# Fitting a helical minibinder to a phage tail protein

The site on this phage tail protein, from Pseudomonas sp. PA15(2017), poses a problem of mixed chemistry. Its strands, loops and short helix place hydrophobic side chains among carboxylates, amides and backbone groups. A binder has to cover the former without stranding the latter away from water.

Target sequence: MISIKLSPFRGDQPAPSVSTNGFALTINGEVFDFSPLQDGQALPATAVNSEWFTDEITRAGDTLFVTLRLPYGLNPSDAVAFPDPIRVTKAGTVKLPLDAGPDLAELPWPVDGEEAP

Starting binder, 65 residues: SNGYYSESTLEAFAAVAKKSPKLRKAGRKFFERMTGRELSDAEVERLIEENPKKFLDYLDELRRQ

Predicted starting complex, target first:
Amino acid sequence: MISIKLSPFRGDQPAPSVSTNGFALTINGEVFDFSPLQDGQALPATAVNSEWFTDEITRAGDTLFVTLRLPYGLNPSDAVAFPDPIRVTKAGTVKLPLDAGPDLAELPWPVDGEEAP
Amino acid sequence: SNGYYSESTLEAFAAVAKKSPKLRKAGRKFFERMTGRELSDAEVERLIEENPKKFLDYLDELRRQ
Repeated sequence: MISIKLSPFRGDQPAPSVSTNGFALTINGEVFDFSPLQDGQALPATAVNSEWFTDEITRAGDTLFVTLRLPYGLNPSDAVAFPDPIRVTKAGTVKLPLDAGPDLAELPWPVDGEEAP
Repeated sequence: SNGYYSESTLEAFAAVAKKSPKLRKAGRKFFERMTGRELSDAEVERLIEENPKKFLDYLDELRRQ
């Protein structure tokens, strides 16, 4: 199992594409395989050489714990601004929170006191 | 960082880095600069296994910038 925490940051880049297979994550087509990380071991985020990983990567039992950065734009929804951890139990695409709601798709007008430039 | 990493962390890093195309590429760049010569894939793997702390310190410094 992979437990993915999300760390939101204000950025202009799109959210990453994330998929998993076992203890490997694929982010924007780049594979990060943590299968050699054993129970009780940890890696600093710097060991991954990717800006998407922001905290320690740890292994506890059969669970890999990672924290990934999640970009948000202007007027993020609560799901993007305060994301819950994602528990991944099978291989495949990870559904990340996205700002695709009708009120947040485009902001040519003021919303919630924040304005687009 | 102050460069301290446990033996378990260094072992885990070496094992992960050997299998990672991105870390092998970064490792090649680091170790070729350090040795002043071109390295084979096998030499890069060996240097990662033998020098995980130096390589991790390098990556840590890059991220601090």

Every structure and binding effect described here is calculated, not measured. Each variant is compared with the template, meaning the best design so far, and all swaps are in the binder.

## 1. S20I

Binder Ser20, in the loop after helix 1, has no lasting contact with the target. Isoleucine is predicted to be advantageous and enters the template. It lies against target Phe32 and Asp33, while binder Val16 gains target Phe34 and binder Thr9 loses a hydrogen bond. Covering more aromatic surface probably outweighs that loss.

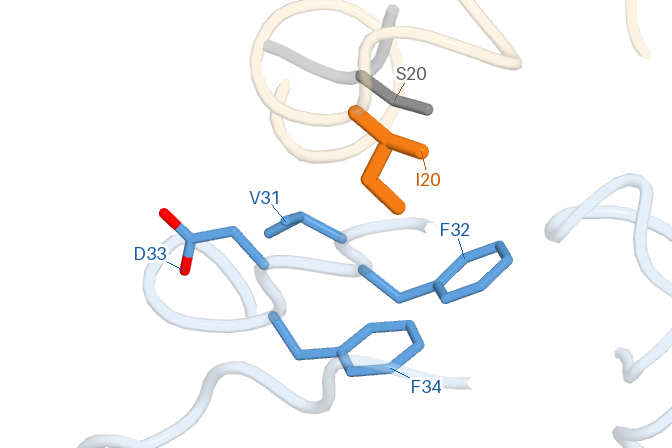
S20I, with the old side chain gray, the new one orange, and target Val31 to Phe34 blue. Dashes in these pictures mark polar contacts in a single prediction; the discussion ignores those that don't recur across predictions.

## 2. V16R

Val16, on binder helix 1, rests against target Phe34, Pro36 and Leu43. The arginine variant is expected to be a far weaker binder. It cannot be placed reliably on the target, probably because this hydrophobic patch accommodates a long, charged side chain poorly.

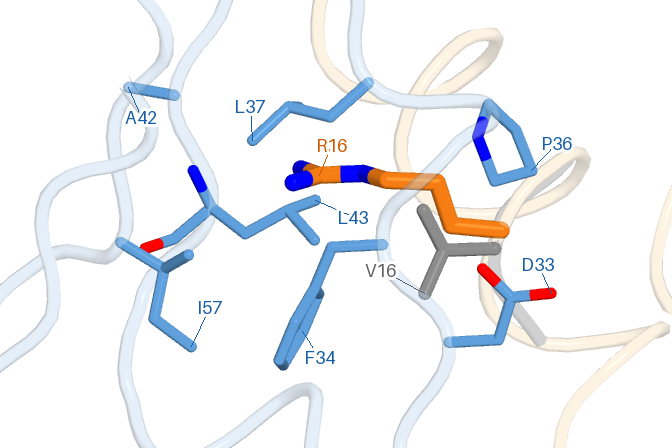
V16R laid onto the template's pose, near target Phe34, Pro36 and Leu43.

## 3. D60A

Asp60, on binder helix 4, only grazes target Thr46. Alanine is favored by the calculation and is kept. It makes equally little contact, but binder Arg63 now leans against target Ala45. Removing a nearby carboxylate may free that arginine to settle onto the target.

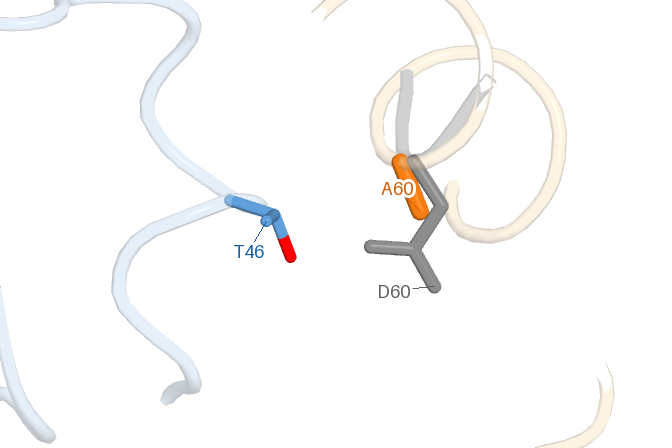
D60A beside target Thr46.

## 4. L62K

Leu62, also on binder helix 4, has no regular target partner. Lysine is predicted to be harmless but brings no gain, so the template keeps leucine. Lys62 just brushes target Asn49, suggesting a peripheral position with room for a charge.

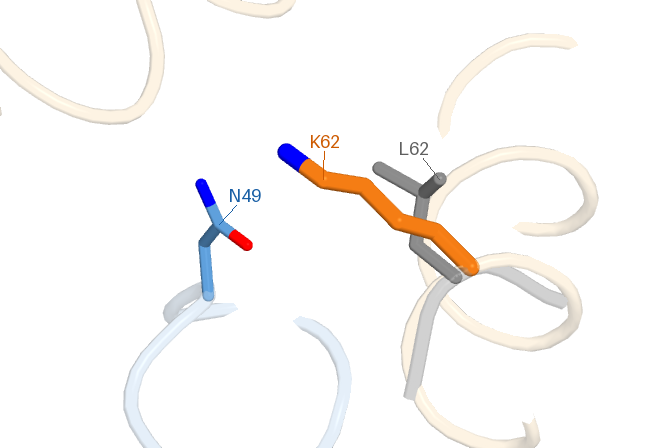
L62K beside target Asn49.

## 5. L23S

Leu23, on binder helix 2, covers target Ala47, Val48 and Asn49. Serine is predicted to be severely damaging. No dependable binding pose emerges, plausibly because serine is too short to reach across to this stretch.

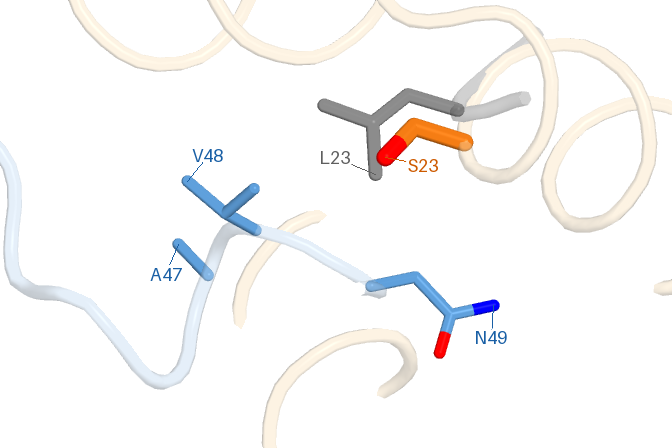
L23S with target Ala47, Val48 and Asn49.

## 6. A12L

Ala12, on binder helix 1, sits against target Gln41. Leucine makes a much poorer predicted binder. It does touch more of the target, adding Pro36, Leu37 and Leu43, so the contacts do not explain the result. Crowding is one possibility.

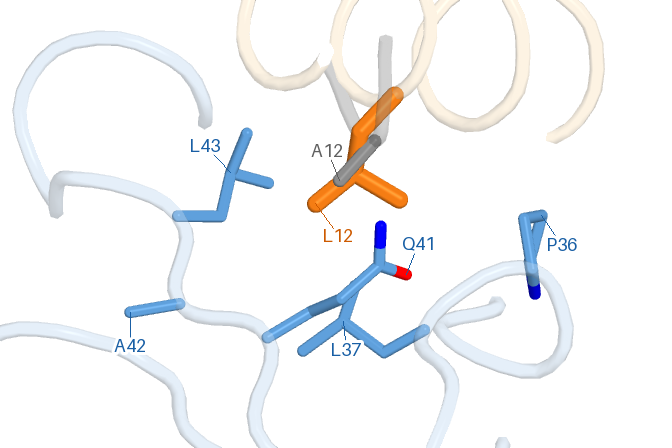
A12L among target Pro36, Leu37, Gln41 and Leu43.

## 7. K22Q

Lys22, on binder helix 2, forms a salt bridge with target Glu30 and a hydrogen bond to the backbone of target Asn49. Glutamine is disfavored by the calculation. It gives up both links and rests on target Phe32, which apparently does not repay the lost polar pairing.

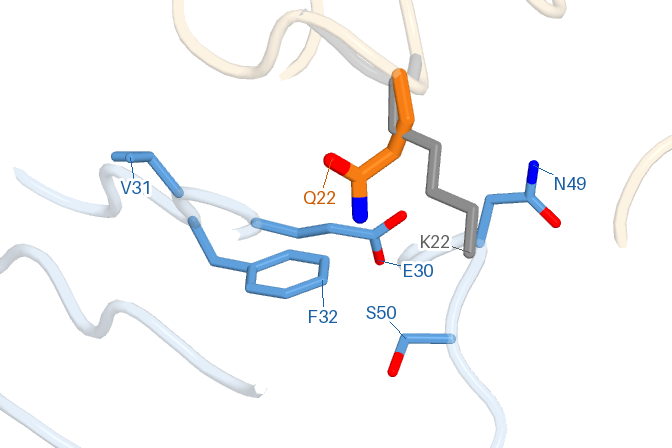
K22Q near target Glu30, Phe32 and Asn49.

## 8. L23R

Arginine now replaces binder Leu23 against target Ala47, Val48 and Asn49. The swap is predicted to be very harmful. The binder's placement becomes uncertain, and a likely inference is that this space suits neither arginine's length nor its charge.

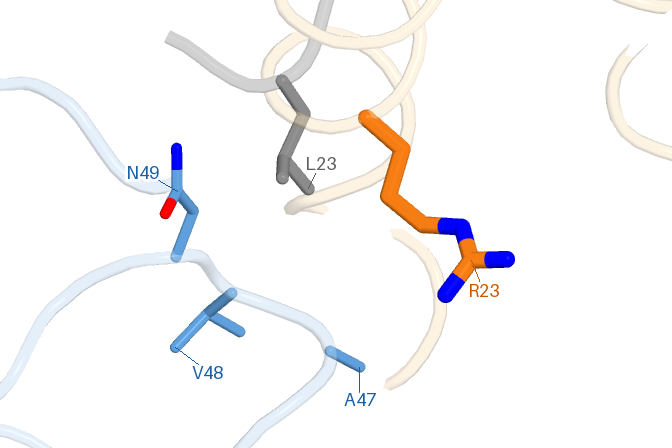
L23R laid onto the template's pose, by target Ala47, Val48 and Asn49.

## 9. K22E/A26T

Both swaps fall on binder helix 2, where Lys22 engages target Glu30 and Asn49, and Ala26 skims that same asparagine. The variant is expected to be a weaker binder. Thr26 hydrogen-bonds to Asn49, but Glu22 brings a negative charge close to Glu30, and binder Leu23 and Arg63 lose contacts. Repulsion is a plausible cause, although neither swap is tested alone.

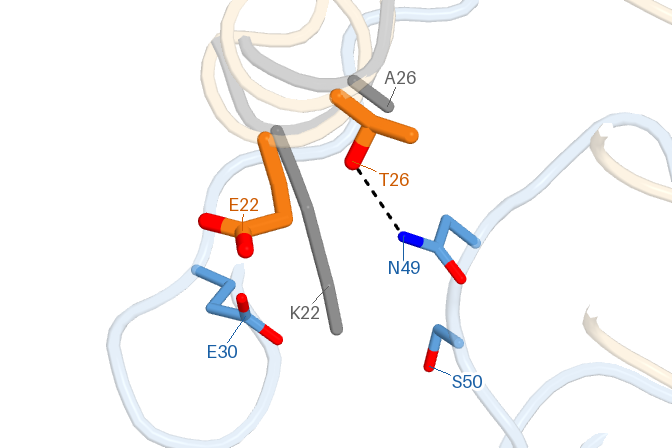
K22E/A26T with target Glu30, Asn49 and Ser50.

## 10. N51F

Binder Asn51 lies in a loop and makes no persistent target contact. Phenylalanine is predicted to be damaging. The ring finds no target partner either, so the interface offers no clear explanation.

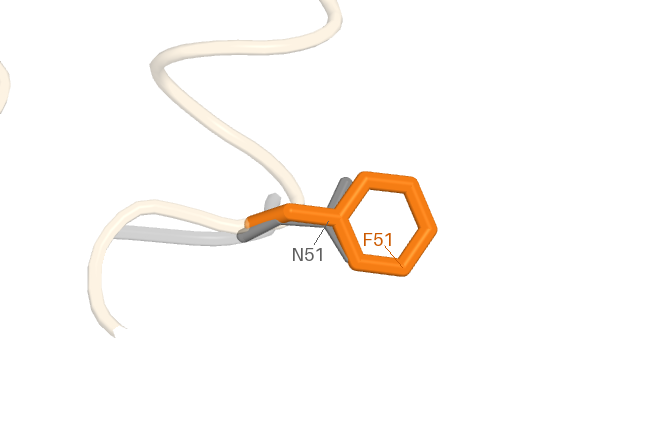
N51F, with no target residue near enough to draw.

## 11. I20S

This swap returns binder Ile20, which contacts target Phe32 and Asp33, to serine. It is strongly disfavored by the calculation. Both contacts disappear, and binder Val16, Lys19 and Leu23 also lose some of their hold. Isoleucine seems to help seat its neighbors.

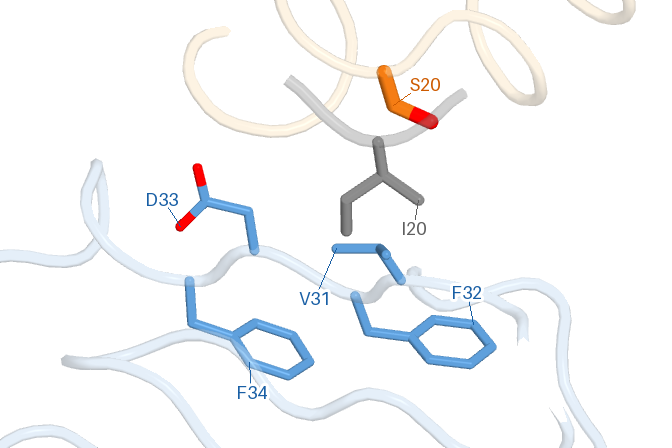
I20S beside target Val31 to Phe34.

## 12. K19Q/I20S

Binder Lys19, on helix 1, touches target Pro36 and forms a salt bridge with Asp33, while binder Ile20 covers target Phe32 and Asp33. The double variant is a far poorer predicted binder. Gln19 only brushes target Ser35 and Pro36, and Ser20 disengages. Since I20S alone causes a large drop, the cost of K19Q remains unclear.

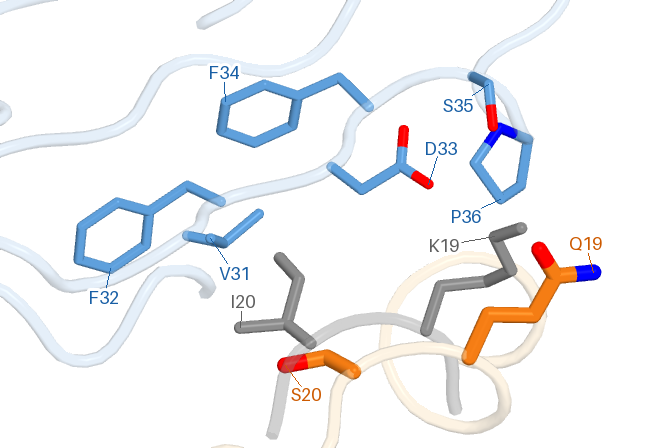
K19Q/I20S along target Val31 to Pro36.

## 13. F13I

Phe13, on binder helix 1, meets target Ala47. Isoleucine is predicted to be harmful. It hardly reaches target Leu43 and Ala47, and binder Ala12, Val16 and Leu23 lose contacts, though Ile20 and Arg63 gain some. A side chain branched close to the backbone may alter how the helix sits.

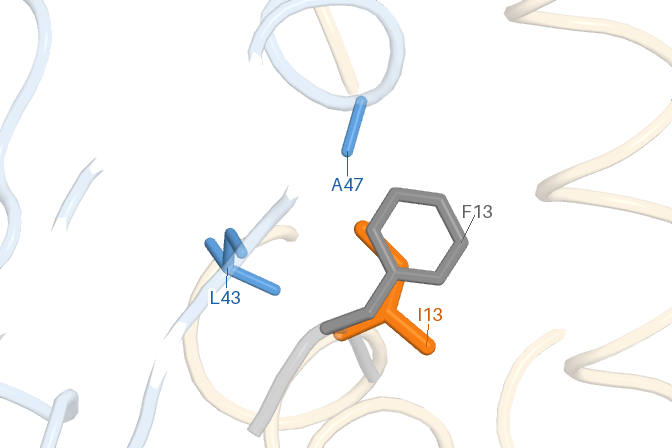
F13I near target Leu43 and Ala47.

## 14. L56R

Leu56, on binder helix 4, lies over target Pro44 and Ala47. The arginine variant is expected to be a weaker binder. Arg56 keeps no stable contact, and binder Arg63 loses its hydrogen bond to the backbone of target Ala45. New contacts elsewhere apparently fail to offset the uncovered nonpolar patch.

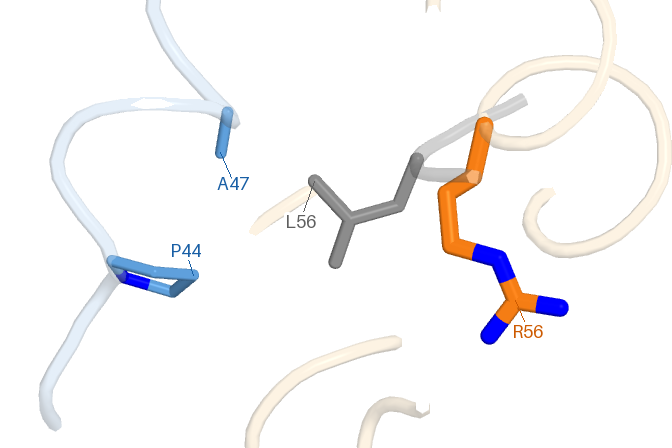
L56R near target Pro44 and Ala47.

## 15. I20Y/L56V

Binder Ile20, against target Phe32 and Asp33, becomes larger, while binder Leu56, against target Pro44 and Ala47, becomes smaller. The pair is predicted to be highly damaging. No trustworthy pose results. Tyrosine may be too bulky or valine too short, but their effects cannot be separated.

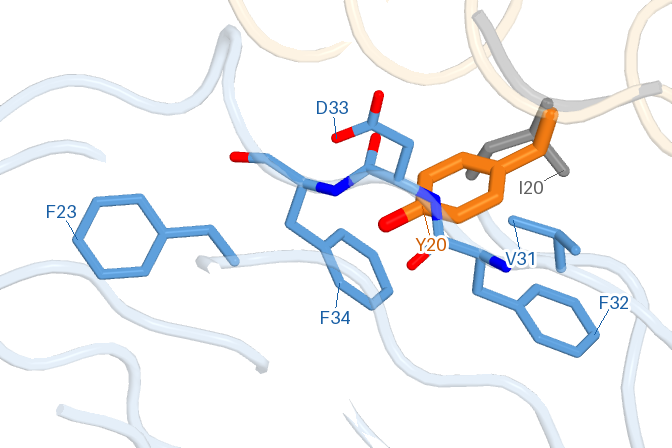
I20Y laid onto the template's pose, near target Phe23 and Val31 to Phe34.

## 16. F13M/L23Q

Binder Phe13 and Leu23 both touch target Ala47, and Leu23 also reaches target Val48 and Asn49. The variant is a better predicted binder, and both swaps join the template. Met13 only grazes target Leu43. Gln23 stays against Val48 and Asn49 and hydrogen-bonds to the backbone of Ala47 and Asn49, while binder Ala12, Ile20 and Lys22 gain contacts. Unlike serine or arginine, glutamine may fill roughly leucine's space while satisfying backbone groups, though neither swap can be credited alone.

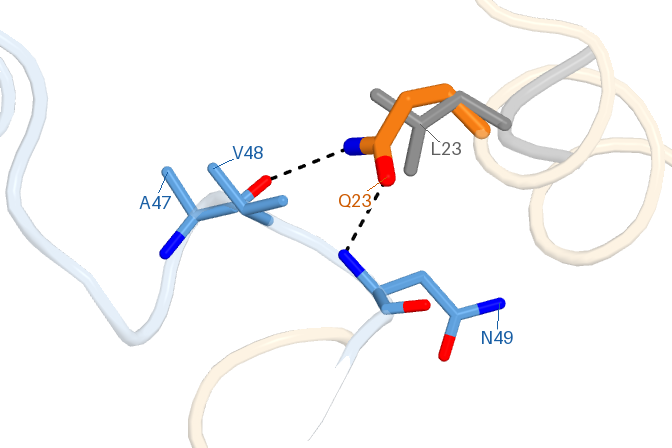
L23Q with target Ala47, Val48 and Asn49.

## 17. A12L

In the updated template, binder Ala12 touches target Gln41 and Leu43. Leucine is disfavored by the calculation. It again extends to target Pro36 and Leu37, but binder Val16 loses target Phe34. The extra bulk may prop helix 1 away from the neighboring patch.

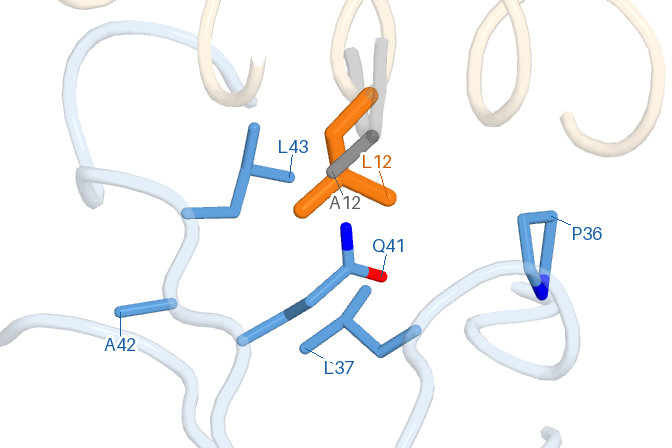
A12L with target Pro36, Leu37, Gln41 and Leu43.

## 18. S8D/Q23I

Ser8, on binder helix 1, hydrogen-bonds to target Gln41, and binder Gln23 to the backbone of target Ala47 and Asn49. The variant is expected to be a much weaker binder. The pose shifts, neither new residue holds a contact, and binder Arg63 loses hydrogen bonds to target Val48 and Ser50. Lost polar anchoring is a likely cause, with either swap or both responsible.

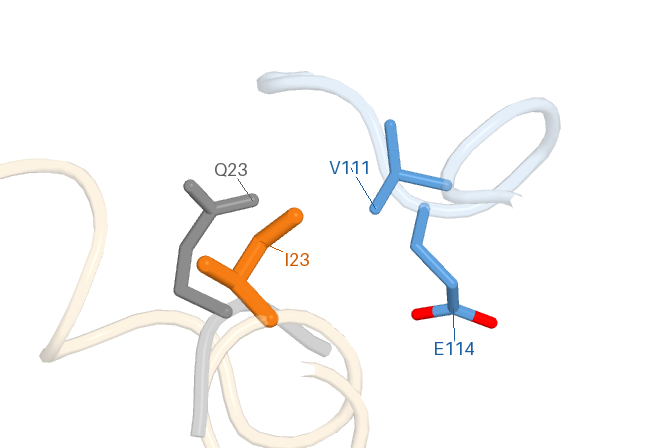
Q23I with the old binder laid onto the new pose, near target Val111 and Glu114.

## The resulting design

The best design is variant 16, which carries F13M/S20I/L23Q/D60A and is a far better predicted binder than the start.

Final sequence: SNGYYSESTLEAMAAVAKKIPKQRKAGRKFFERMTGRELSDAEVERLIEENPKKFLDYLAELRRQ

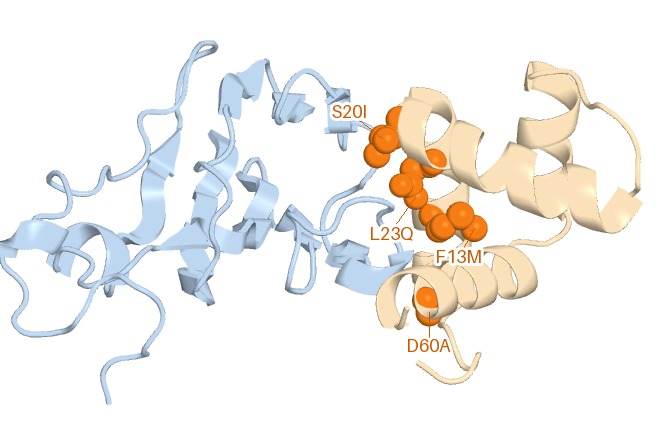
The final complex, with the target pale blue, the binder pale orange and side chains changed from the start as orange spheres.

## What this target wants

The predictions favor moderately sized hydrophobic side chains over the target's nonpolar patches: binder Val16 against Phe34, Pro36 and Leu43, binder Ile20 along Phe32 to Phe34, and binder Leu56 against Ala47. Position 12 does better with alanine than with leucine, despite leucine's wider contact.

Around these, the calculation favors matched polar groups. Binder Lys22 supplies a positive charge for target Glu30. Position 23 suits a medium-length side chain, either leucine or, alongside Met13, a glutamine that bonds to the target backbone. Binder Ser8 bonds to target Gln41, and binder Arg63 to the backbone of target Ala45, Val48, Ser50 and Phe53, although no variant isolates either residue. Nearby, position 60 favors alanine over aspartate.

In the binder, the predictions argue against arginine at 16, 23 or 56, serine at 20 or 23, isoleucine at 13, phenylalanine at 51, and giving up the lysine at 22.